User: The target is a bacterial cupin domain-containing protein: MAINDPFFASGDRDWTDTDPGVKRRIMVWREDMMMVEVTFEKGASGTPHAHHHVQSTYVVEGAFEVTIDGVTQVVEKGGAFLVAPNLVHGVKALAAGHLIDAFSPMREDFL

The starting binder is a nanobody, numbered sequentially along its chain: QVQLQESGGGLVQAGGSLRLSCAASGNFNPRANLGWYRQAPGKEREFVAAIDSRGYTSYADSVKGRFTISRDNAKNTVYLQMNSLKPEDTAVYYCASIDHGYWGQGTQVTVSS

Computed backbone of the complex, before any changes:
């Protein structure tokens, strides 16, 4: 099991490409929680998916069309959304954007 | 380099069953989630089911109770048992590790009435 640093500074880690125009990197984490940042090019989408982790997401920059369990709303800079376990959810960046995802428990699959 | 290879698709009558397999090879991360997605003609690709390396599962509402995802970590293989198939389940089924951007080639499932 990897040891994590309780501190993260911008530029400490490389990005991982996921969907076209979408990148993520792990910030800080332990077994019971993980913080991840995700960047989107304008028009990029995160593939809709589900996971057992509860997820809270903060919009640092941009505007996102967010669909959770079939309900769609636009969430802009300074806004947030929460995804309960196992709900299908996805996002589409209406402008180039930046999200912070917090998961509980950690996304072990990201490690 | 990672390769995902699906198998087990085919033609089946409504109410029938199929079992899909997806074998991962190459530099596959054993902690990665594996999942199934499907795309029907004229529709967008949609989530079906996922399983992580510890056995936690997630399902789309449209398949809950009918489909079961399972995983053999020793073989890096994920399975989708599809029961009580309906014509609306007709699609190309893809195995994927979406958090790392890997997709299989797809296998056709056709459910006839």
């Amino acid at each position: 099991m990897a040891i994590n640093d309780p501190f993260f500074a911008s530029g400490d880690r490389d990005w991982t490409d996921t969907d076209p125009g979408v990148k993520r990197r792990i910030m800080v984490w332990r077994e019971d929680m993980m913080m991840v940042e995700v960047t989107f090019e304008k028009g990029a989408s995160g593939t809709p998916h589900a996971h057992h982790h509860v997820q809270s997401t903060y919009v640092v920059e941009g505007a996102f069309e967010v669909t959770i369990d079939g309900v769609t709303q636009v969430v802009e800079k300074g806004g947030a959304f929460l995804v309960a376990p196992n709900l299908v959810h996805g996002v589409k960046a209406l402008a180039a954007g930046h999200l912070i995802d917090a998961f509980s428990p950690m996304r072990e699959d990201f490690l | 380099q990672v390769q995902l290879q699906e198998s087990g698709g085919g033609l089946v009558q409504a109410g029938g069953s199929l079992r899909l397999s997806c074998a991962a090879s190459g530099n596959f991360n054993p902690r990665a989630n594996l999942g199934w997605y499907r795309q029907a003609p004229g529709k967008e690709r949609e989530f079906v089911a996922a399983i992580d390396s510890r056995g936690y599962t997630s399902y789309a509402d449209s398949v809950k109770g009918r489909f079961t995802i399972s995983r053999d970590n020793a073989k890096n293989t994920v399975y989708l048992q599809m029961n009580s198939l309906k014509p609306e389940d007709t699609a190309v089924y893809y195995c994927a590790s979406i958090d790392h951007g890997y997709w299989g080639q797809g296998t056709q499932v056709t459910v006839s009435s």

Model: All structures and binding effects discussed here are predicted by computation, not measured in a laboratory.

User: The first variant is R31K, in CDR1, where the binder's Arg31 rests against the target's Glu108. Does it bind more tightly or more loosely than the starting design?

Model: Neither; it is predicted to bind about as well. Lys31 only grazes the target's Glu108 and Asp109, but it keeps a positive charge near these acids, which may be enough. The starting design remains the template, the best so far, on which the next swaps are made.

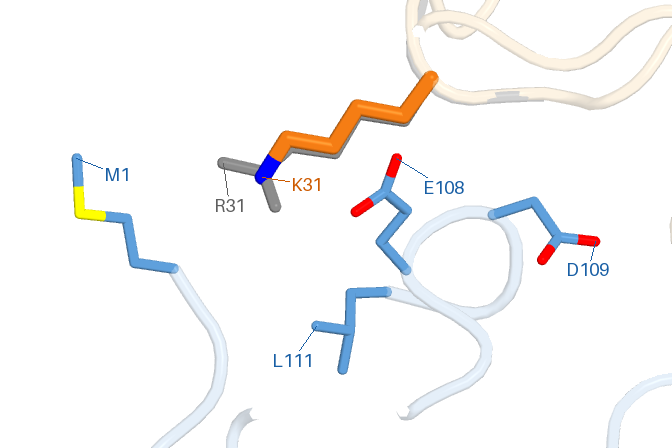
R31K near the target's Glu108, Asp109 and Leu111, with the old side chain gray, the new one orange and target residues blue. In every panel, a dashed line is a polar contact in that particular model; the discussion ignores those that don't recur across predictions.

User: In CDR2, Arg54 forms a salt bridge with the target's Glu108, while Ser58 sits against its Ala50 and hydrogen-bonds to its Asn86. Where does R54D/S58R stand relative to the template?

Model: Far behind in the predictions, with no reliable bound structure. Asp54 would put a negative charge beside an acid, and Arg58 may be too long for the serine's place. Either could be responsible, and neither is kept.

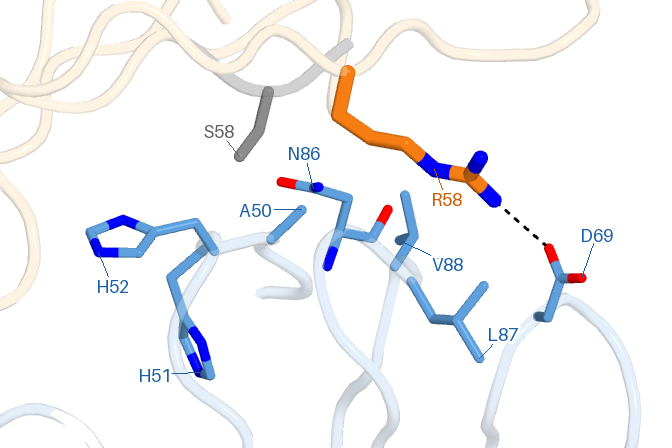
S58R with the target's Ala50, His52 and Asn86.

User: Tyr56 lies against the target's His52. Asp99, in CDR3, makes a salt bridge with the target's Arg107 and a backbone hydrogen bond with Arg24, and touches Phe110, though it is close to the like-charged Asp109. Predict the effect of Y56N/D99Y on complex formation.

Model: Complex formation is predicted to be strongly disfavored, and no convincing pose emerges. Removing an aromatic contact and a salt bridge together could explain that, though this variant cannot apportion the loss. The template stays.

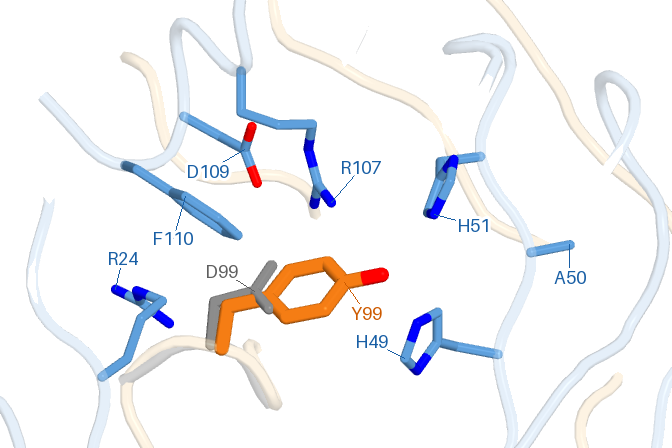
D99Y among the target's Arg24, Arg107, Asp109 and Phe110.

User: Next is R31K/N33F/S53M. Arg31 contacts the target's Glu108, Asn33 in CDR1 touches and hydrogen-bonds to Asp109, and the binder's Ser53 has no lasting contact. Is binding tighter or looser?

Model: Tighter, by prediction, and this becomes the template. Phe33 gives up the hydrogen bond but lies against the target's His51, His53 and Asp109. Lys31 rests on Glu108, which Met53 just brushes. An aromatic ring meeting two histidines is a plausible source of the gain, especially as R31K alone changed little, but Phe33 and Met53 are not tested separately.

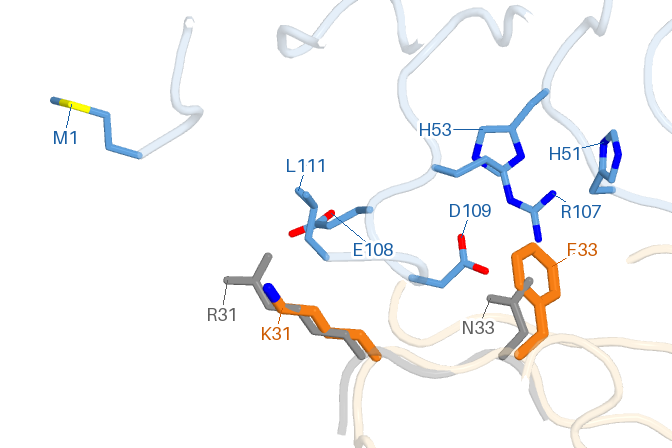
N33F and R31K with the target's His51, His53, Glu108 and Asp109.

User: Thr57 in CDR2 only skims the target's Asn86, and Ile98 in CDR3 sits against its Thr47 and His49. Where does T57A/I98K stand?

Model: Ahead of the template in predicted binding, so both swaps are carried forward. Lys98 preserves the contacts with Thr47 and His49 and adds a salt bridge to the target's Asp19, while Ala57 still skims Asn86. Lysine seems suited here because its hydrocarbon stem can pack while its charged tip reaches the acid, although the alanine may contribute too.

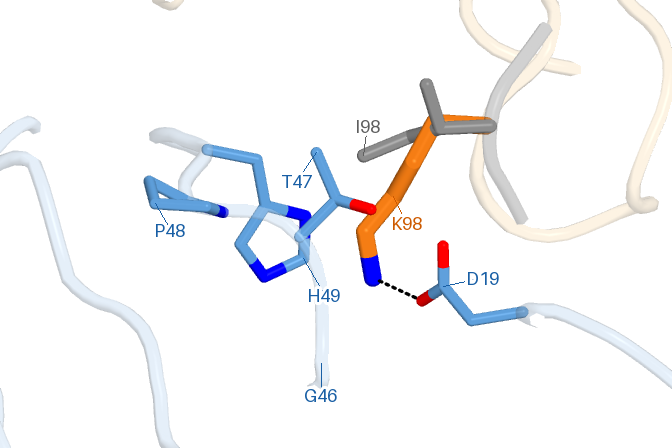
I98K beside the target's Asp19, Thr47 and His49.

User: The binder's Asp52, in CDR2, makes only glancing contact with the target's His52. What does D52Q do to complex formation?

Model: It is predicted to disfavor it heavily, leaving no dependable pose, so Asp52 stays. So faint a contact does not explain the loss. Glutamine is longer and uncharged, so the aspartate's size or charge may matter.

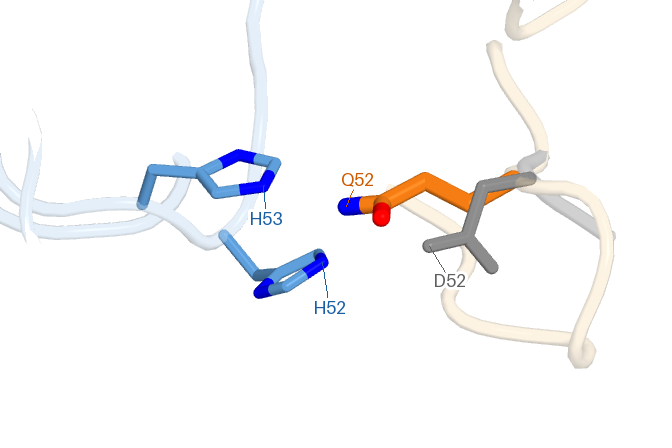
D52Q, laid onto the template's pose, near the target's His52 and His53.

User: D52L puts a hydrophobic side chain in place of that same aspartate by the target's His52. Tighter or looser?

Model: Much looser, according to the prediction, again without a trustworthy pose, and the swap is dropped. Polar and nonpolar replacements both fare badly, which suggests that the short, acidic side chain helps shape CDR2 or complements the nearby target histidines.

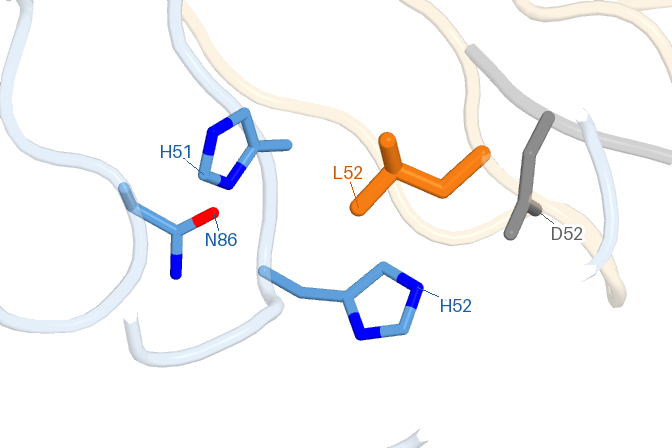
D52L, laid onto the template's pose, near the target's His51, His52 and Asn86.

User: Y56W/D99F changes the tyrosine on the target's His52 and the aspartate paired with its Arg107. Where does that stand?

Model: Behind the template in the predictions, so it is set aside. Trp56 still lies on His52. Phe99 retains the backbone hydrogen bond with the target's Arg24 and contacts His49, Arg107 and Phe110, but cannot form the salt bridge. The packing probably fails to repay that loss, though the tryptophan could also carry a cost.

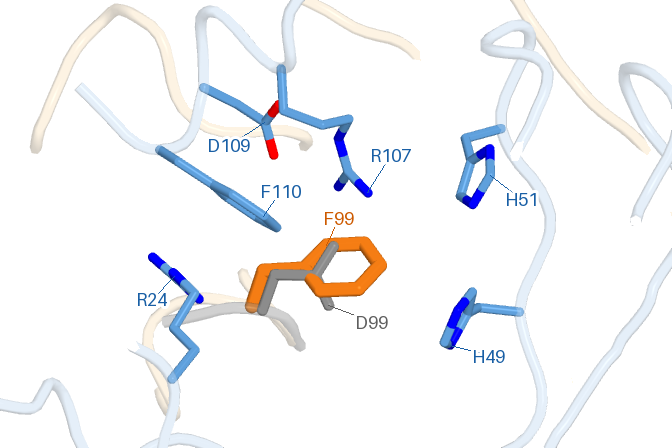
D99F among the target's Arg24, His49, Arg107 and Phe110.

User: Now take D99Y by itself, replacing the aspartate that meets the target's Arg24, Arg107 and Phe110. Predict its effect on the complex.

Model: The complex is predicted to be strongly disfavored, with no credible pose, and Asp99 is retained. This isolates position 99. Every variant with a ring here falls behind, consistent with the Arg107 salt bridge being worth more than relief from the nearby Asp109. The contacts do not show why tyrosine fares worse than the phenylalanine variant.

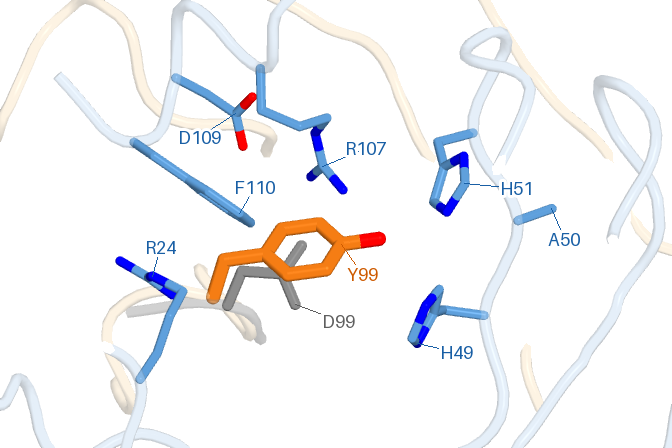
D99Y with the target's Arg24, His49, Arg107 and Asp109.

User: Asn29 in CDR1 hydrogen-bonds to the backbone of the target's Leu111, Phe33 lies against His51, His53 and Asp109, and Ala57 skims Asn86. Does N29V/F33N/A57Q bind more tightly or more loosely?

Model: Far more loosely, as modelled, so the template holds. Val29 and Gln57 have no stable contacts, and Asn33 only grazes the phenylalanine's partners and Arg107. The interface also shifts. The binder's Phe47 trades the target's Ala50 for Pro48, and Asp52 engages His52, but Lys31 comes off Glu108 and Ser58 off Ala50. Losing two CDR1 anchors is a likely cause, though none of the swaps is isolated.

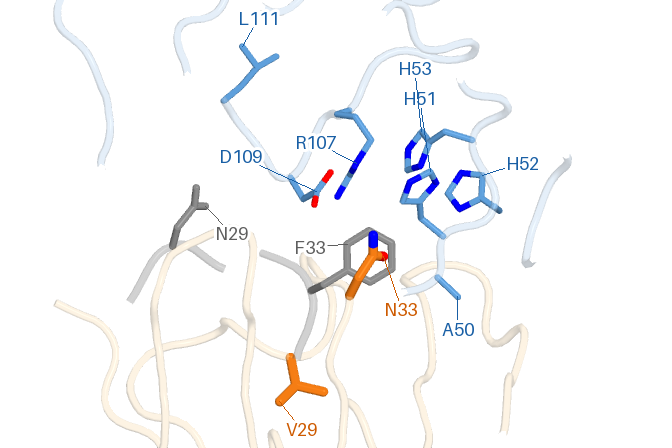
F33N and N29V with the target's His51, His53, Asp109 and Leu111.

User: His100 in CDR3 hydrogen-bonds to the backbone of the target's Asp109. Where does H100Y stand?

Model: Far ahead in predicted binding, and it becomes the template. Tyr100 hydrogen-bonds to the backbone of both Asp109 and Phe110, makes another hydrogen bond to the target's Arg24, and rests against Thr16. Its longer, hydroxyl-tipped ring appears to link the target's strands with its C-terminal helix. As the only swap, it earns the credit.

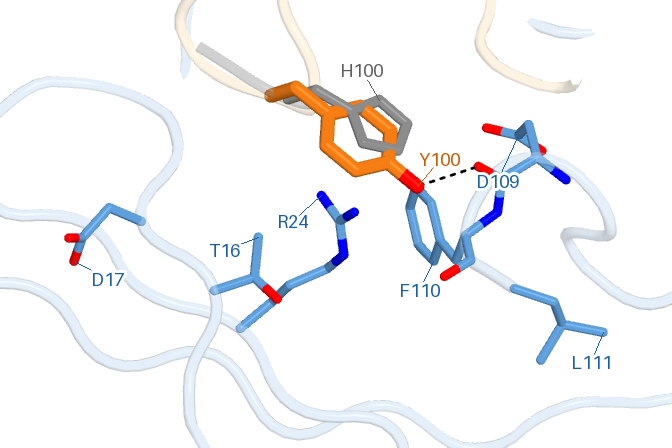
H100Y among the target's Thr16, Arg24, Asp109 and Phe110.

User: Y100F removes just the hydroxyl from that tyrosine, which contacts the target's Thr16, Arg24, Asp109 and Phe110. What happens to complex formation?

Model: It is predicted to be disfavored, so Tyr100 stays. Phe100 makes none of the hydrogen bonds and only brushes those residues, along with the target's Asp17 and Thr18. The ring alone seems insufficient, with the hydroxyl probably holding it in place.

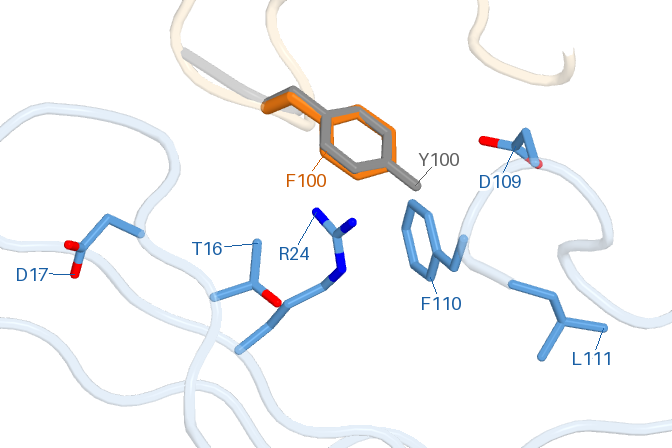
Y100F near the target's Thr16, Arg24, Asp109 and Phe110.

User: Ala32 in CDR1 hardly touches the target, only grazing Asp109. Is A32N tighter or looser?

Model: Much looser in the prediction, and it is not kept. Asn32 still just grazes Asp109, but Asn29 loses its hydrogen bond to the target's Leu111 and Lys31 its contact with Glu108. A new hydrogen bond from the binder's Asp52 to the target's His52 does not compensate. The larger side chain probably disturbs CDR1 and displaces its neighbors.

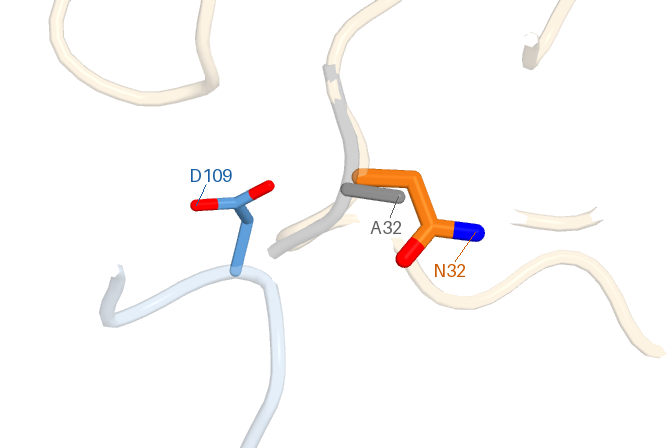
A32N beside the target's Asp109.

User: Consider A32K/F33R/G101Q. Ala32 grazes the target's Asp109, Phe33 lies on His51, His53 and Asp109, and Gly101 in CDR3 brushes Thr18. Where does this variant stand?

Model: Far behind the template by prediction, with no well-defined pose, so all three swaps are dropped. Positive charges near Asp109 might look attractive, but the variant also enlarges two very small residues and removes the ring from the histidines. Crowding or altered loop shapes could outweigh any attraction.

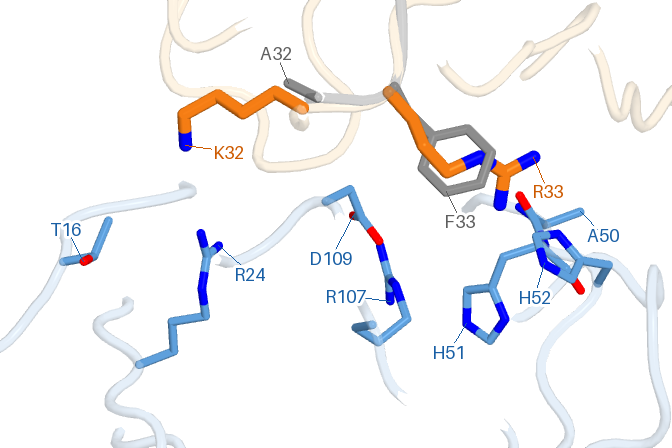
F33R and A32K, laid onto the template's pose, near the target's His51, Arg107 and Asp109.

User: The binder's Ala32 and Asp52 lightly touch the target's Asp109 and His52, respectively, and Ser58 contacts Ala50 and hydrogen-bonds to Asn86. Predict complex formation for A32I/D52Y/S58N.

Model: It is predicted to be heavily disfavored, and no reliable pose is found. All three side chains grow, and positions 32 and 52 have each resisted single swaps already. Either could account for the result, so it says little about Asn58. The template is unchanged.

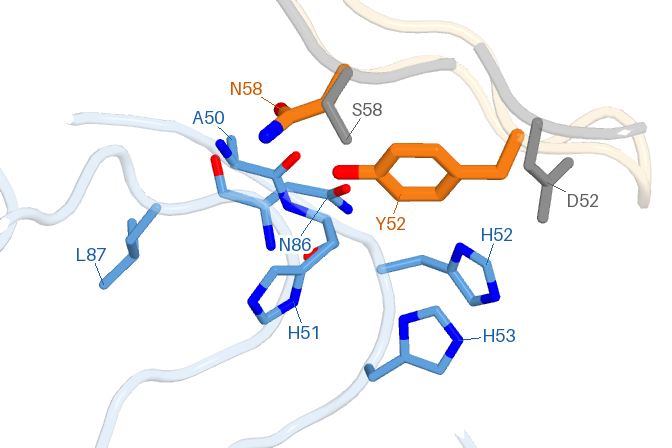
D52Y and S58N, laid onto the template's pose, near the target's Ala50, His52 and Asn86.

User: In the current template, Lys31 rests against the target's Glu108 and Leu111 and hydrogen-bonds to the Leu111 backbone. Does K31R bind more tightly or more loosely?

Model: Neither; predicted binding is about level, and Lys31 stays. Arg31 keeps those contacts and adds a hydrogen bond to the Glu108 backbone, while Tyr100 loses its bond to the target's Phe110. The changes may offset each other. As before, either long, basic residue seems to serve.

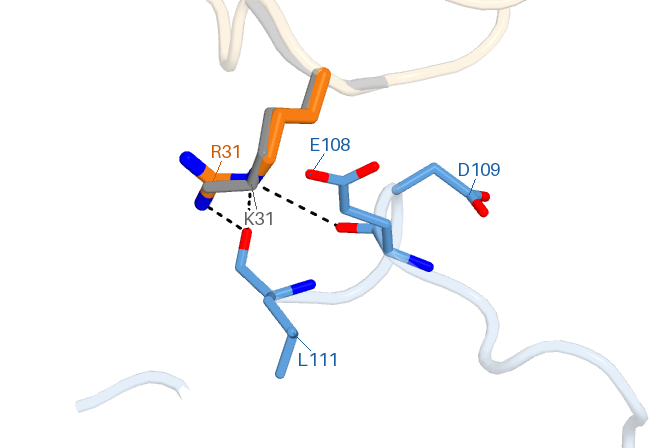
K31R with the target's Glu108, Asp109 and Leu111.

User: N29D/A32F changes the asparagine bonded to the target's Leu111 backbone and the alanine near its Asp109. Where does it stand?

Model: Far behind in the predictions, so it is not adopted. Asp29 loses the hydrogen bond and only skims Leu111, and Phe32 gains no real contact with Asp109. Tyr100 now packs against the target's Arg24, but the framework's Tyr37 loses a hydrogen bond to the target's Pro48 backbone. Aspartate lacks asparagine's side-chain donor and brings negative charge to an acidic region, while phenylalanine may distort CDR1. Either could explain the drop.

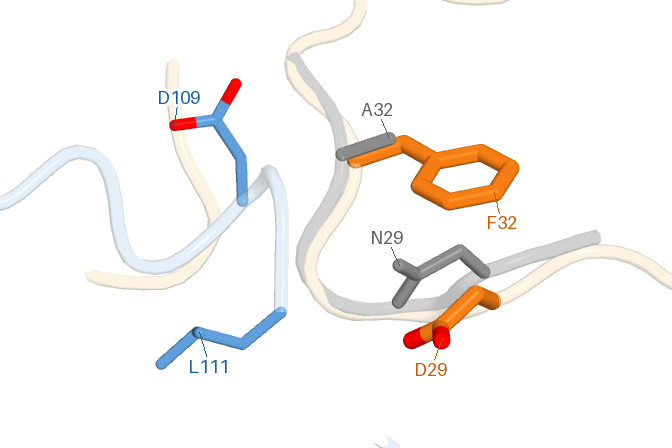
N29D and A32F near the target's Asp109 and Leu111.

User: Which design is best overall, and what does this target want from a binder?

Model: The best carries R31K/N33F/S53M/T57A/I98K/H100Y. It has a confidently modelled interface and is predicted to bind far better than the starting design: QVQLQESGGGLVQAGGSLRLSCAASGNFNPKAFLGWYRQAPGKEREFVAAIDMRGYASYADSVKGRFTISRDNAKNTVYLQMNSLKPEDTAVYYCASKDYGYWGQGTQVTVSS

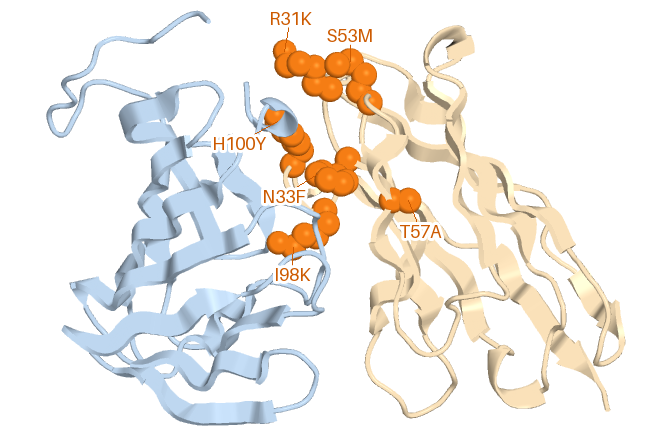
The final complex, with the target pale blue, the binder pale orange and side chains that differ from the start as orange spheres.

The predictions favor a CDR3 with precise polar partners. Tyr100 is the clearest gain, hydrogen-bonding to the target's Arg24 and the backbone of Asp109 and Phe110. Beside it, Asp99 pairs with the target's Arg107, and Lys98 reaches Asp19 while lying along Thr47 and His49.

In CDR1, they favor Asn29 for the target's Leu111 backbone, lysine or arginine at 31, and an aromatic Phe33 against the target's His51 and His53. In CDR2, the best design retains Arg54 for the target's Glu108, Tyr56 for His52, and a small Ser58 for Ala50 and Asn86. The evidence for positions 29, 33, 54, 56, 58 and 98 comes from combined swaps and is less certain. The framework's Tyr37, Phe47 and Trp103, never varied, cover the target's loop from Thr47 to Ala50.

The predictions argue against putting a ring at 99, removing the hydroxyl at 100, enlarging Ala32 or replacing Asp52. Those last two binder residues hardly touch the target, yet every variant that changes either is predicted to bind far worse.